Scientist: The target is an HPt domain-containing protein: MDDFERIFEAYGADYQVTLGRFMGNRKMYMKFLGMLFQDENLSKLGDALEQGDMTSAFEAAHTLKGVTGNMGLTPLYDAVCTIVEPLRTGEDREDYTKMYEDVCRQFKRAEKLRADLAEISE

The starting nanobody is: EVQLVESGGGLVQPGRSLTLSCAASGFILLLVITGWYRQAPGKQRELVAAIFSRWTFYADSVKGRFTISRDNAKNSIYLQMNSLRPEDTALYYCAASGRVTGETYWGQGTQVTVSS

A model of the two together, with the target as the first chain:
């Protein structure tokens, strides 16, 4: 087990399954991982929740769910799933802001993973 | 059942263009990593291009000449191949990865031959 796999699994991700989705291609994985942190769907989700636009919020959250799930970012994926489920049915809730803050916190943790992986891939 | 069906291969002269198509059933291609791979006789299968969400990745050997795209309504991906060279001759495969297992599903391939 090399440092990439070790760091990836310490974050809470399944290395074998995740890299299998990317055919073991770490270069491609790292390119797409970098693009995730430039993606606008996190800010779109926040904006839609602030505006009470549940349809747009669901669309942004659902996109994040697909991307984070395929990228094996399990702690982040779980936080996204938590907010996606009530948004799927348009459920009236007072805690969407707290759920969104949890997603943002997990996004920062995943960014640290990316930075750590990028450093050892030098 | 997952099925990936390639089409569009053929014999073309160097410098010409060709478009490959791959239609999928049993998968929603928007939700997974999908792409094109190729294998020339006696060589290892290599990634040509991949698409994930709205992001693309290309092998260095095809950058600027090949373009991958996805049509979500038709659940299909395409490979536009311009400025074809003899070294692009290969069996071209469509591939998609299962979300749960990370297992790759392959089409049967379509032959591209670039020869004068």
């Amino acid at each position: 087990m090399d440092d990439f796999e070790r760091i990836f699994e310490a974050y809470g991700a399944d290395y074998q399954v995740t890299l299998g989705r990317f055919m073991g291609n770490r270069k491609m994985y790292m390119k797409f991982l970098g693009m995730l942190f430039q993606d606008e769907n996190l800010s779109k989700l926040g904006d839609a929740l602030e505006q009470g636009d549940m349809t747009s919020a669901f669309e942004a959250a659902h996109t994040l769910k697909g991307v984070t799930g395929n990228m094996g970012l399990t702690p982040l994926y779980d936080a996204v799933c938590t907010i996606v489920e009530p948004l799927r049915t348009g459920e009236d809730r007072e805690d969407y802001t707290k759920m969104y803050e949890d997603v943002c916190r997990q996004f920062k943790r995943a960014e640290k993973l990316r930075a750590d992986l990028a450093e050892i891939s030098e | 059942e997952v099925q990936l069906v390639e089409s569009g291969g053929g014999l073309v002269q160097p410098g010409r263009s060709l478009t490959l198509s791959c239609a999928a059933s049993g998968f929603i291609l928007l939700l997974v990593i999908t792409g094109w791979y190729r294998q020339a006789p006696g060589k290892q299968r290599e990634l040509v291009a991949a698409i994930f969400s709205r992001w693309t990745f290309y092998a260095d050997s095809v950058k600027g000449r090949f373009t991958i795209s996805r049509d979500n309504a038709k659940n299909s991906i395409y490979l536009q191949m311009n400025s074809l060279r003899p070294e692009d001759t290969a069996l071209y495969y469509c591939a998609a990865s299962g979300r749960v297992t990370g297992e790759t599903y392959w089409g049967q391939g379509t032959q591209v031959t670039v020869s004068s």

How does it sit, numbering each chain sequentially?

Colleague: Every structure and outcome here reflects how a prediction model sees the interface, and none is a laboratory measurement. In the binder's CDR2, F52, W55 and F57 cover a largely hydrophobic helical surface including target F22, M28, F32, M35, L36 and V67. CDR1 reaches target N70, CDR3 hydrogen-bonds to target R21, and framework Y37 and L47 rest on target M23 and M28, respectively.

Scientist: What about A95R with S97G in CDR3? A95 touches target M23, while S97 lies against target R21 and hydrogen-bonds to its backbone.

Colleague: The pair is expected to reduce affinity. R95 keeps the M23 contact and bonds to the backbone of target G20 and R21, but G97 has no steady partner. Losing serine's hydrogen bond may contribute, though neither swap is isolated.

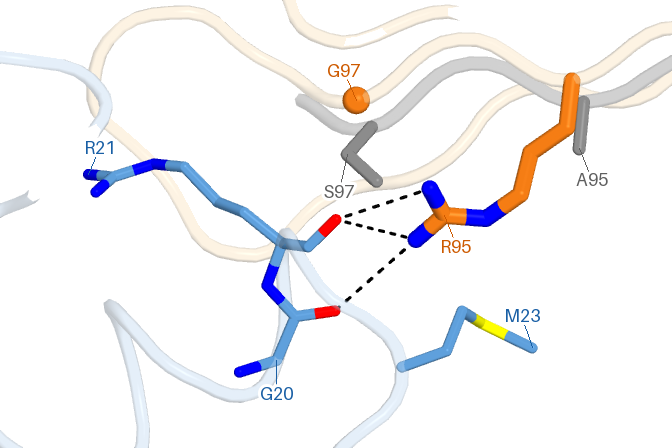
A95R and S97G, with old side chains gray, new ones orange, and target G20, R21 and M23 blue. Each close-up shows one of several predicted models, with close polar atoms joined by dashes; only those that persist from model to model count as bonds in the text.

Scientist: And I33V with R54K? In CDR1, I33 touches target R21, F22 and N70. In CDR2, R54 forms a salt bridge with target D39, close to target K44.

Colleague: The modelled interface improves, making this the current lead. V33 touches target R21, F22, M23 and M28, while K54 has no steady contact. A better fit for the smaller valine or less repulsion from K44 could be responsible.

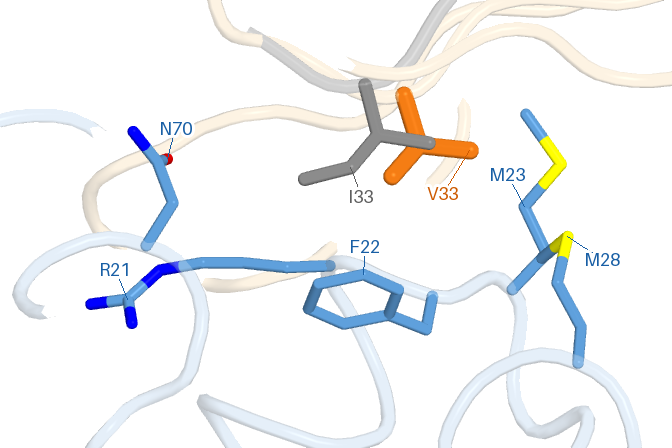
I33V among target R21, F22, M23, M28 and N70.

Scientist: T101 in CDR3 only grazes target V17. What does T101V do?

Colleague: Predicted affinity is about the same. Valine replaces a hydroxyl with a methyl but finds no steady partner, which may explain it. Swaps that only tie are not carried forward.

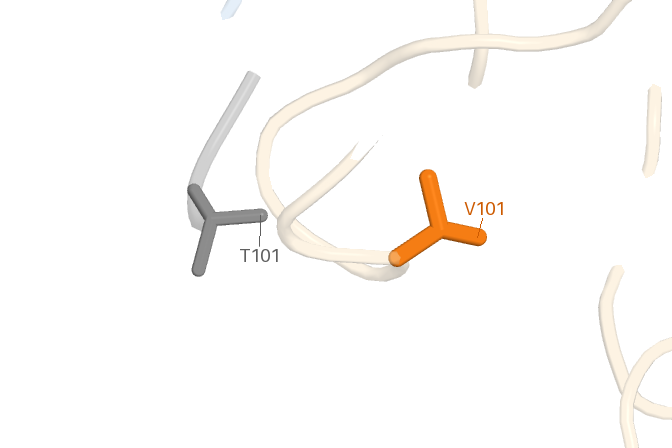
T101V, with the old binder overlaid on the new pose.

Scientist: How about F57Y? That ring lies against target K27, M28, K31 and F32.

Colleague: The modelled interface holds steady. Tyrosine touches the same residues, suggesting that the ring does the packing and the hydroxyl adds little.

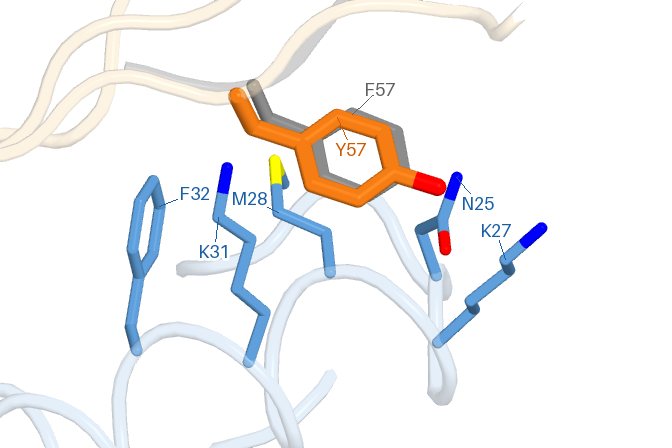
F57Y beside target N25, K27, M28, K31 and F32.

Scientist: Its neighbour T56 makes a backbone hydrogen bond to target K31. What happens with T56A?

Colleague: Little changes in expected affinity. Alanine makes the same bond through its backbone, so the threonine side chain appears dispensable.

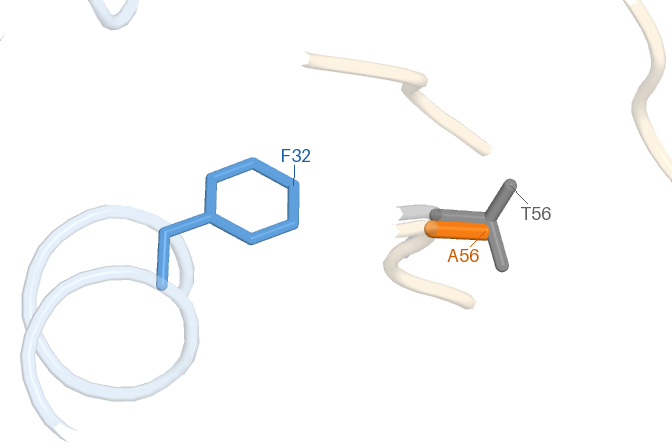
T56A near target F32.

Scientist: And S53Y, also in CDR2? The serine just brushes target V67.

Colleague: That swap is expected to enhance affinity, and it joins the current lead. Y53 hydrogen-bonds to target D39 and N41 and packs against D39, T63 and V67. Tyrosine probably spans a gap that serine cannot, supplying a ring for packing and a hydroxyl for the polar residues.

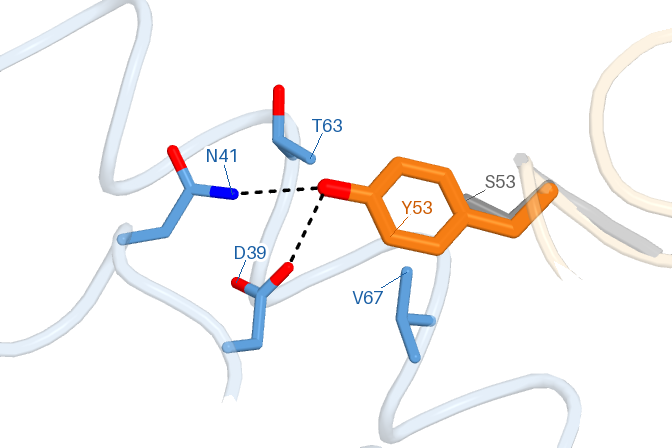
S53Y with target D39, N41, T63 and V67.

Scientist: What about W55L? The tryptophan contacts target F32, M35, L36, D39 and V67.

Colleague: The modelled interface deteriorates sharply. Leucine retains only F32 and M35. Although hydrophobic, it seems too small to cover the surface that the broad indole ring spans.

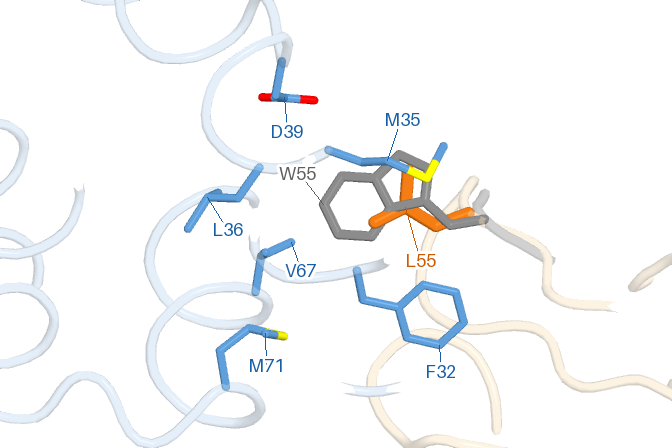
W55L with target F32, M35, L36, D39, V67 and M71.

Scientist: In CDR3, G98 has only a glancing contact with target R21. How does G98N fare?

Colleague: The design is about level with the current lead in predicted affinity. Asparagine also just skims R21, so its amide apparently adds no useful interaction.

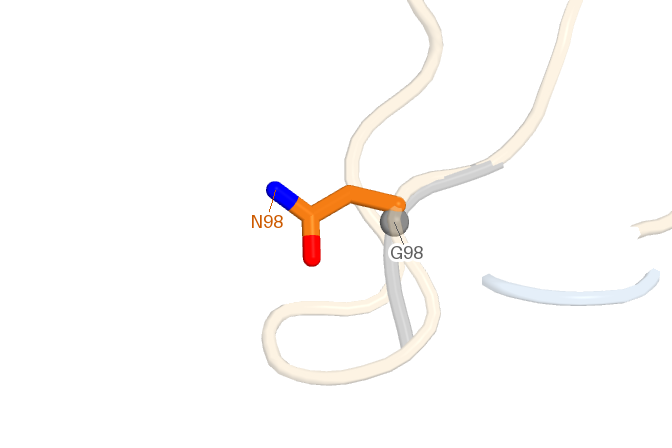
Close-up of the binder's G98N swap.

Scientist: Suppose L30S comes with F52L. L30 in CDR1 has no steady contact, while F52 touches target F22, F32, V67, N70 and M71.

Colleague: Expected affinity hardly moves. S30 remains unengaged, and L52 keeps F22, F32 and N70. Contacts shift elsewhere, with binder L47 meeting target M28 and binder T104 meeting target M23, perhaps offsetting the lost ring.

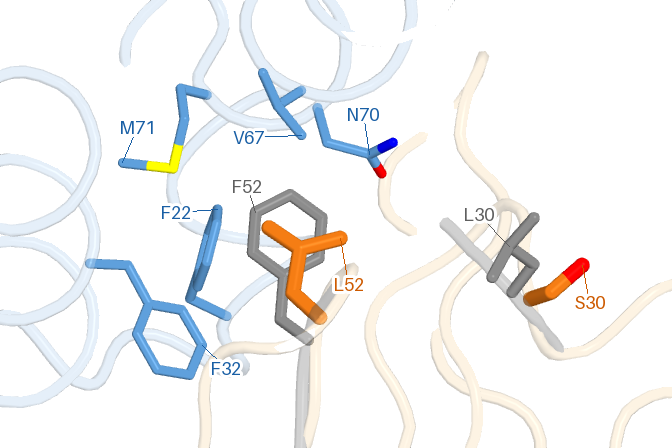
F52L and L30S, with target F22, F32, V67, N70 and M71.

Scientist: What of V33Q with F57L? V33 touches target R21, F22, M23 and M28, and F57 covers target K27, M28, K31 and F32.

Colleague: The modelled interface is comparable overall. Q33 keeps F22 and M28, while L57 trades K27 for target M35. The hydrogen bonds from Y53 to target D39 and T56 to target K31 disappear, but added packing on target M23 and M28 may compensate.

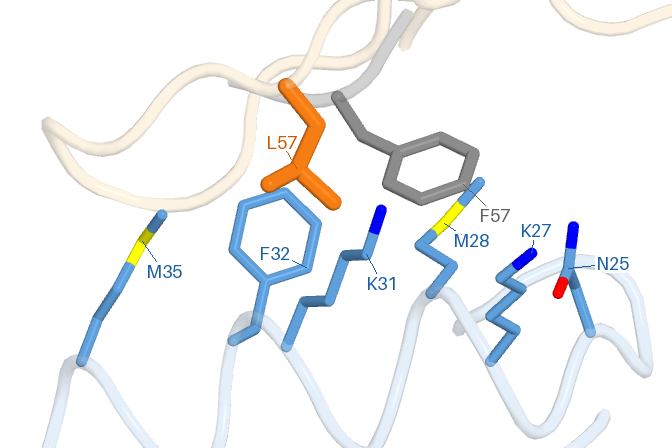
F57L beside target N25, K27, M28, K31, F32 and M35.

Scientist: And K54R with G98D? In the current lead, K54 now forms a salt bridge with target D39, and G98 grazes target R21.

Colleague: Predicted affinity stays similar. R54 pairs with target E40 instead, plausibly an even exchange of salt bridges. D98 only brushes R21 despite their opposite charges.

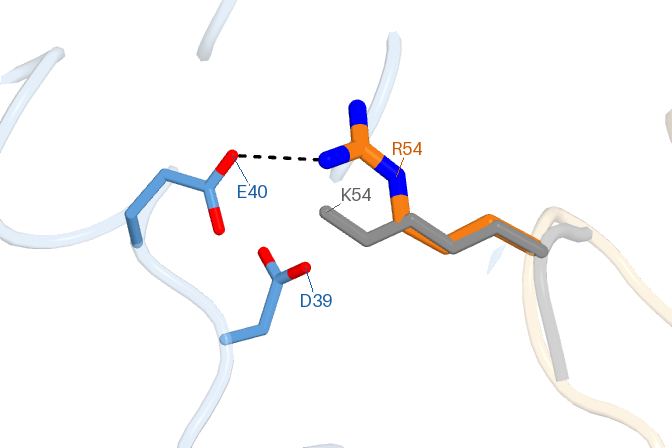
K54R with target D39 and E40.

Scientist: How about L29A with G98N? L29 in CDR1 has no steady target contact, and G98 again skims target R21.

Colleague: Together they are expected to enhance affinity, and both enter the current lead. Neither gains a contact, but binder V32 now meets target R21 and N70, and binder L47 meets target M28, while some other packing is lost. G98N alone was neutral, which points to L29A or the combination. CDR1 may settle differently, though the contacts give no clear explanation.

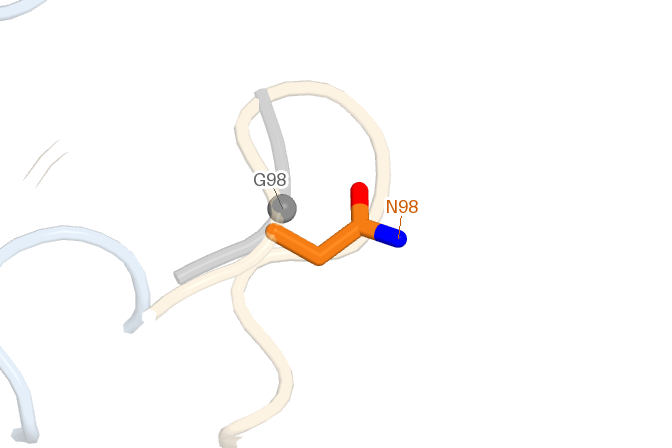
Close-up of G98N in the binder.

Scientist: What about V33F with F52L? V33 now touches target F22, M23 and M28, and F52 still meets target F22, F32, V67, N70 and M71.

Colleague: This design is expected to reduce affinity greatly. F33 adds target R21, but L52 loses V67 and M71. Binder T56 also loses its bond to target K31, and binder D60 its salt bridge with target K27. F52L was tolerated in another combination, so the bulky F33 may be shifting the binder, alone or together with L52.

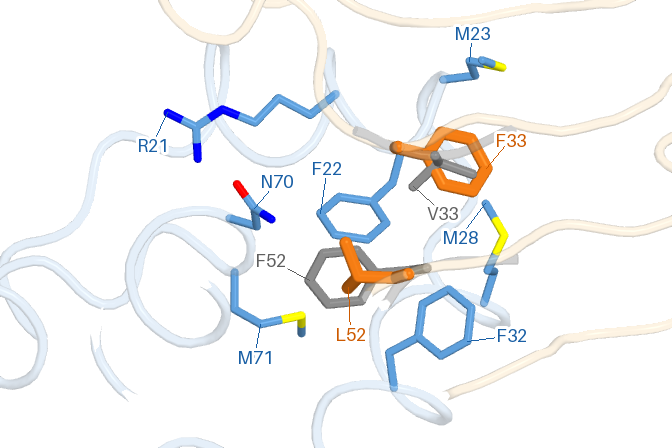
F52L and V33F among target R21, F22, M23, M28, F32, N70 and M71.

Scientist: A95 now makes only faint contact with target M23. What does A95V do?

Colleague: It leaves the modelled interface about as good as before. V95 packs against M23 while binder Y37 loses that contact, so one hydrophobic partner seems to replace another.

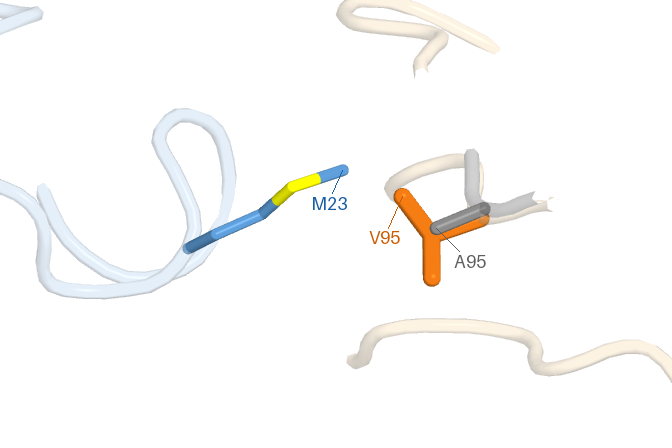
A95V beside target M23.

Scientist: And A96L with S97L? A96 grazes target M23, and S97 still hydrogen-bonds to the backbone of target R21.

Colleague: Here the modelled interface deteriorates. L96 has no steady contact, and L97 touches R21 without the hydrogen bond. Binder V32 and L47 lose their packing too. As with S97G, the missing hydroxyl is a plausible cause, but a second swap again prevents a firm assignment.

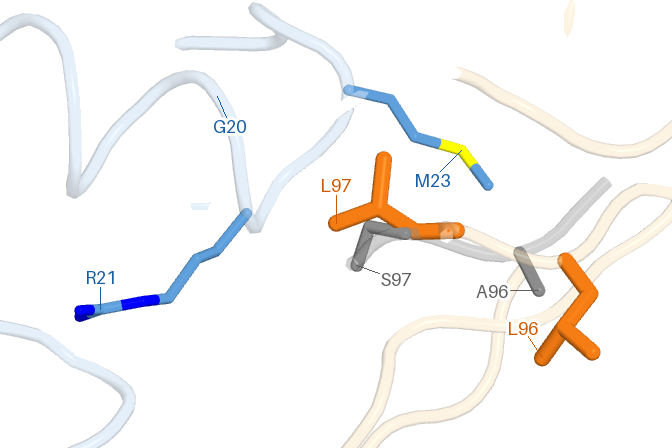
S97L and A96L with target G20, R21 and M23.

Scientist: G102 in CDR3 lightly brushes target V17, G20 and R21. How does G102S do?

Colleague: No real change in affinity is predicted. Serine hydrogen-bonds to the backbone of V17 and packs against V17 and G20. The new bond may merely replace one with water.

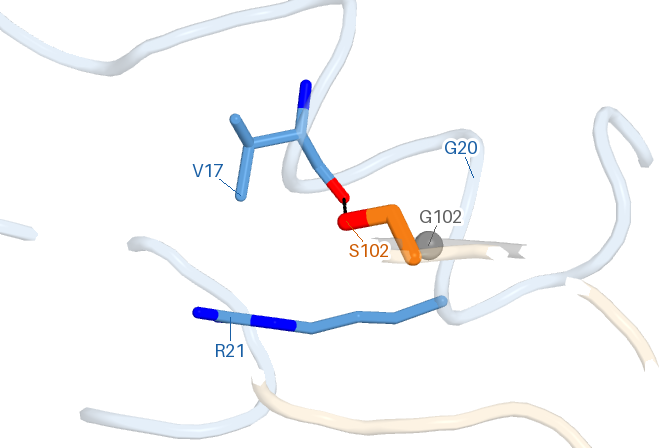
G102S near target V17, G20 and R21.

Scientist: What about W55V with R99W? W55 spans target F32, M35, L36, D39 and V67, and R99 in CDR3 bonds through its backbone to target R21.

Colleague: Expected affinity falls steeply. V55 keeps only F32 and M35, and binder D60 loses its salt bridge with target K27. W99 retains the backbone bond and packs against target R21 and N70. Given W55L, shrinking position 55 is the likelier cause.

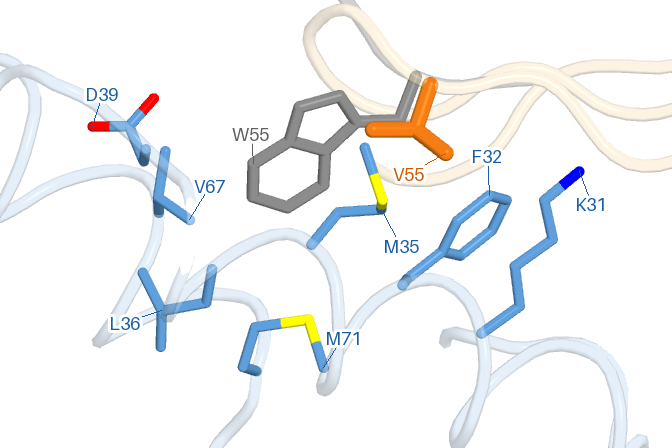
W55V with target K31, F32, M35, L36, D39, V67 and M71.

Scientist: And N98Q? The asparagine scarcely reaches target R21.

Colleague: The modelled interface is essentially unchanged. The longer glutamine still only grazes R21, consistent with this side chain contributing little directly.

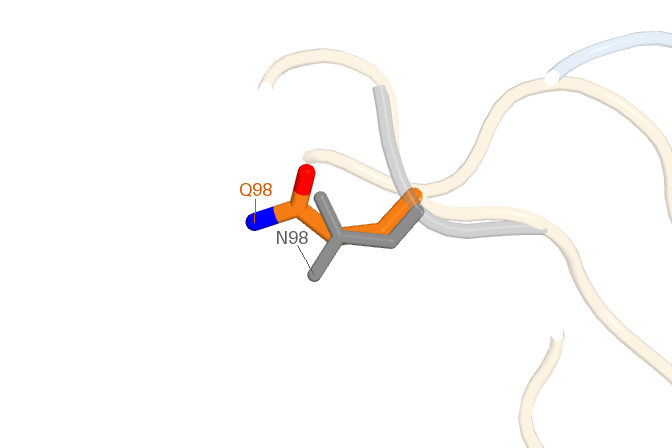
Close-up of the binder's N98Q swap.

Scientist: Which design comes out best overall?

Colleague: The one carrying L29A, I33V, S53Y, R54K and G98N. Its interface is confidently predicted and is modelled as far better than the starting one. Its sequence is: EVQLVESGGGLVQPGRSLTLSCAASGFIALLVVTGWYRQAPGKQRELVAAIFYKWTFYADSVKGRFTISRDNAKNSIYLQMNSLRPEDTALYYCAASNRVTGETYWGQGTQVTVSS

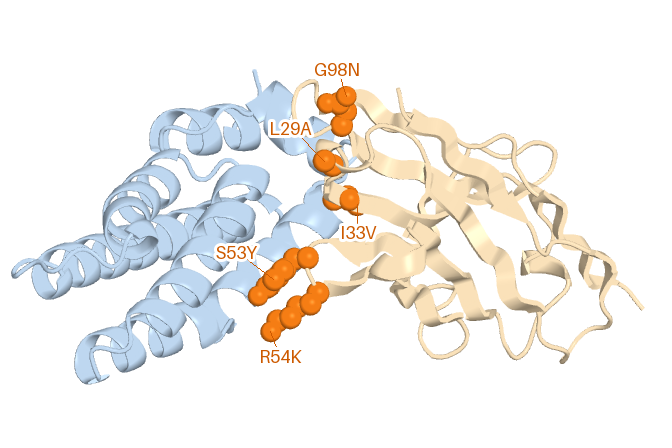
The whole final complex, with the target pale blue, the binder pale orange, and side chains that differ from the start as orange spheres.

Scientist: So what does this target want from a binder?

Colleague: The predictions favor an aromatic CDR2 over the hydrophobic surface around target F32 and V67. The clearest preferences are tryptophan at binder position 55, for broad coverage, and tyrosine at 53, to reach target D39 and N41. Binder F52 and F57 complete the patch, though 57 accepts tyrosine and each tolerates leucine in a particular combination.

Around that core, the favored binder has a compact valine at 33, V32 against target R21 and N70, and serine at 97 bonding to R21's backbone. Its Y37 and L47 cover target M23 and M28, and its K54 and D60 pair with target D39 and K27. Binder positions 56 and 99 bond through their backbones.

The predictions argue against shrinking W55, combining a bulky residue at 33 with a smaller one at 52, or making paired swaps that remove S97. Extra contacts at the edge, as with G102S, do not by themselves raise expected affinity.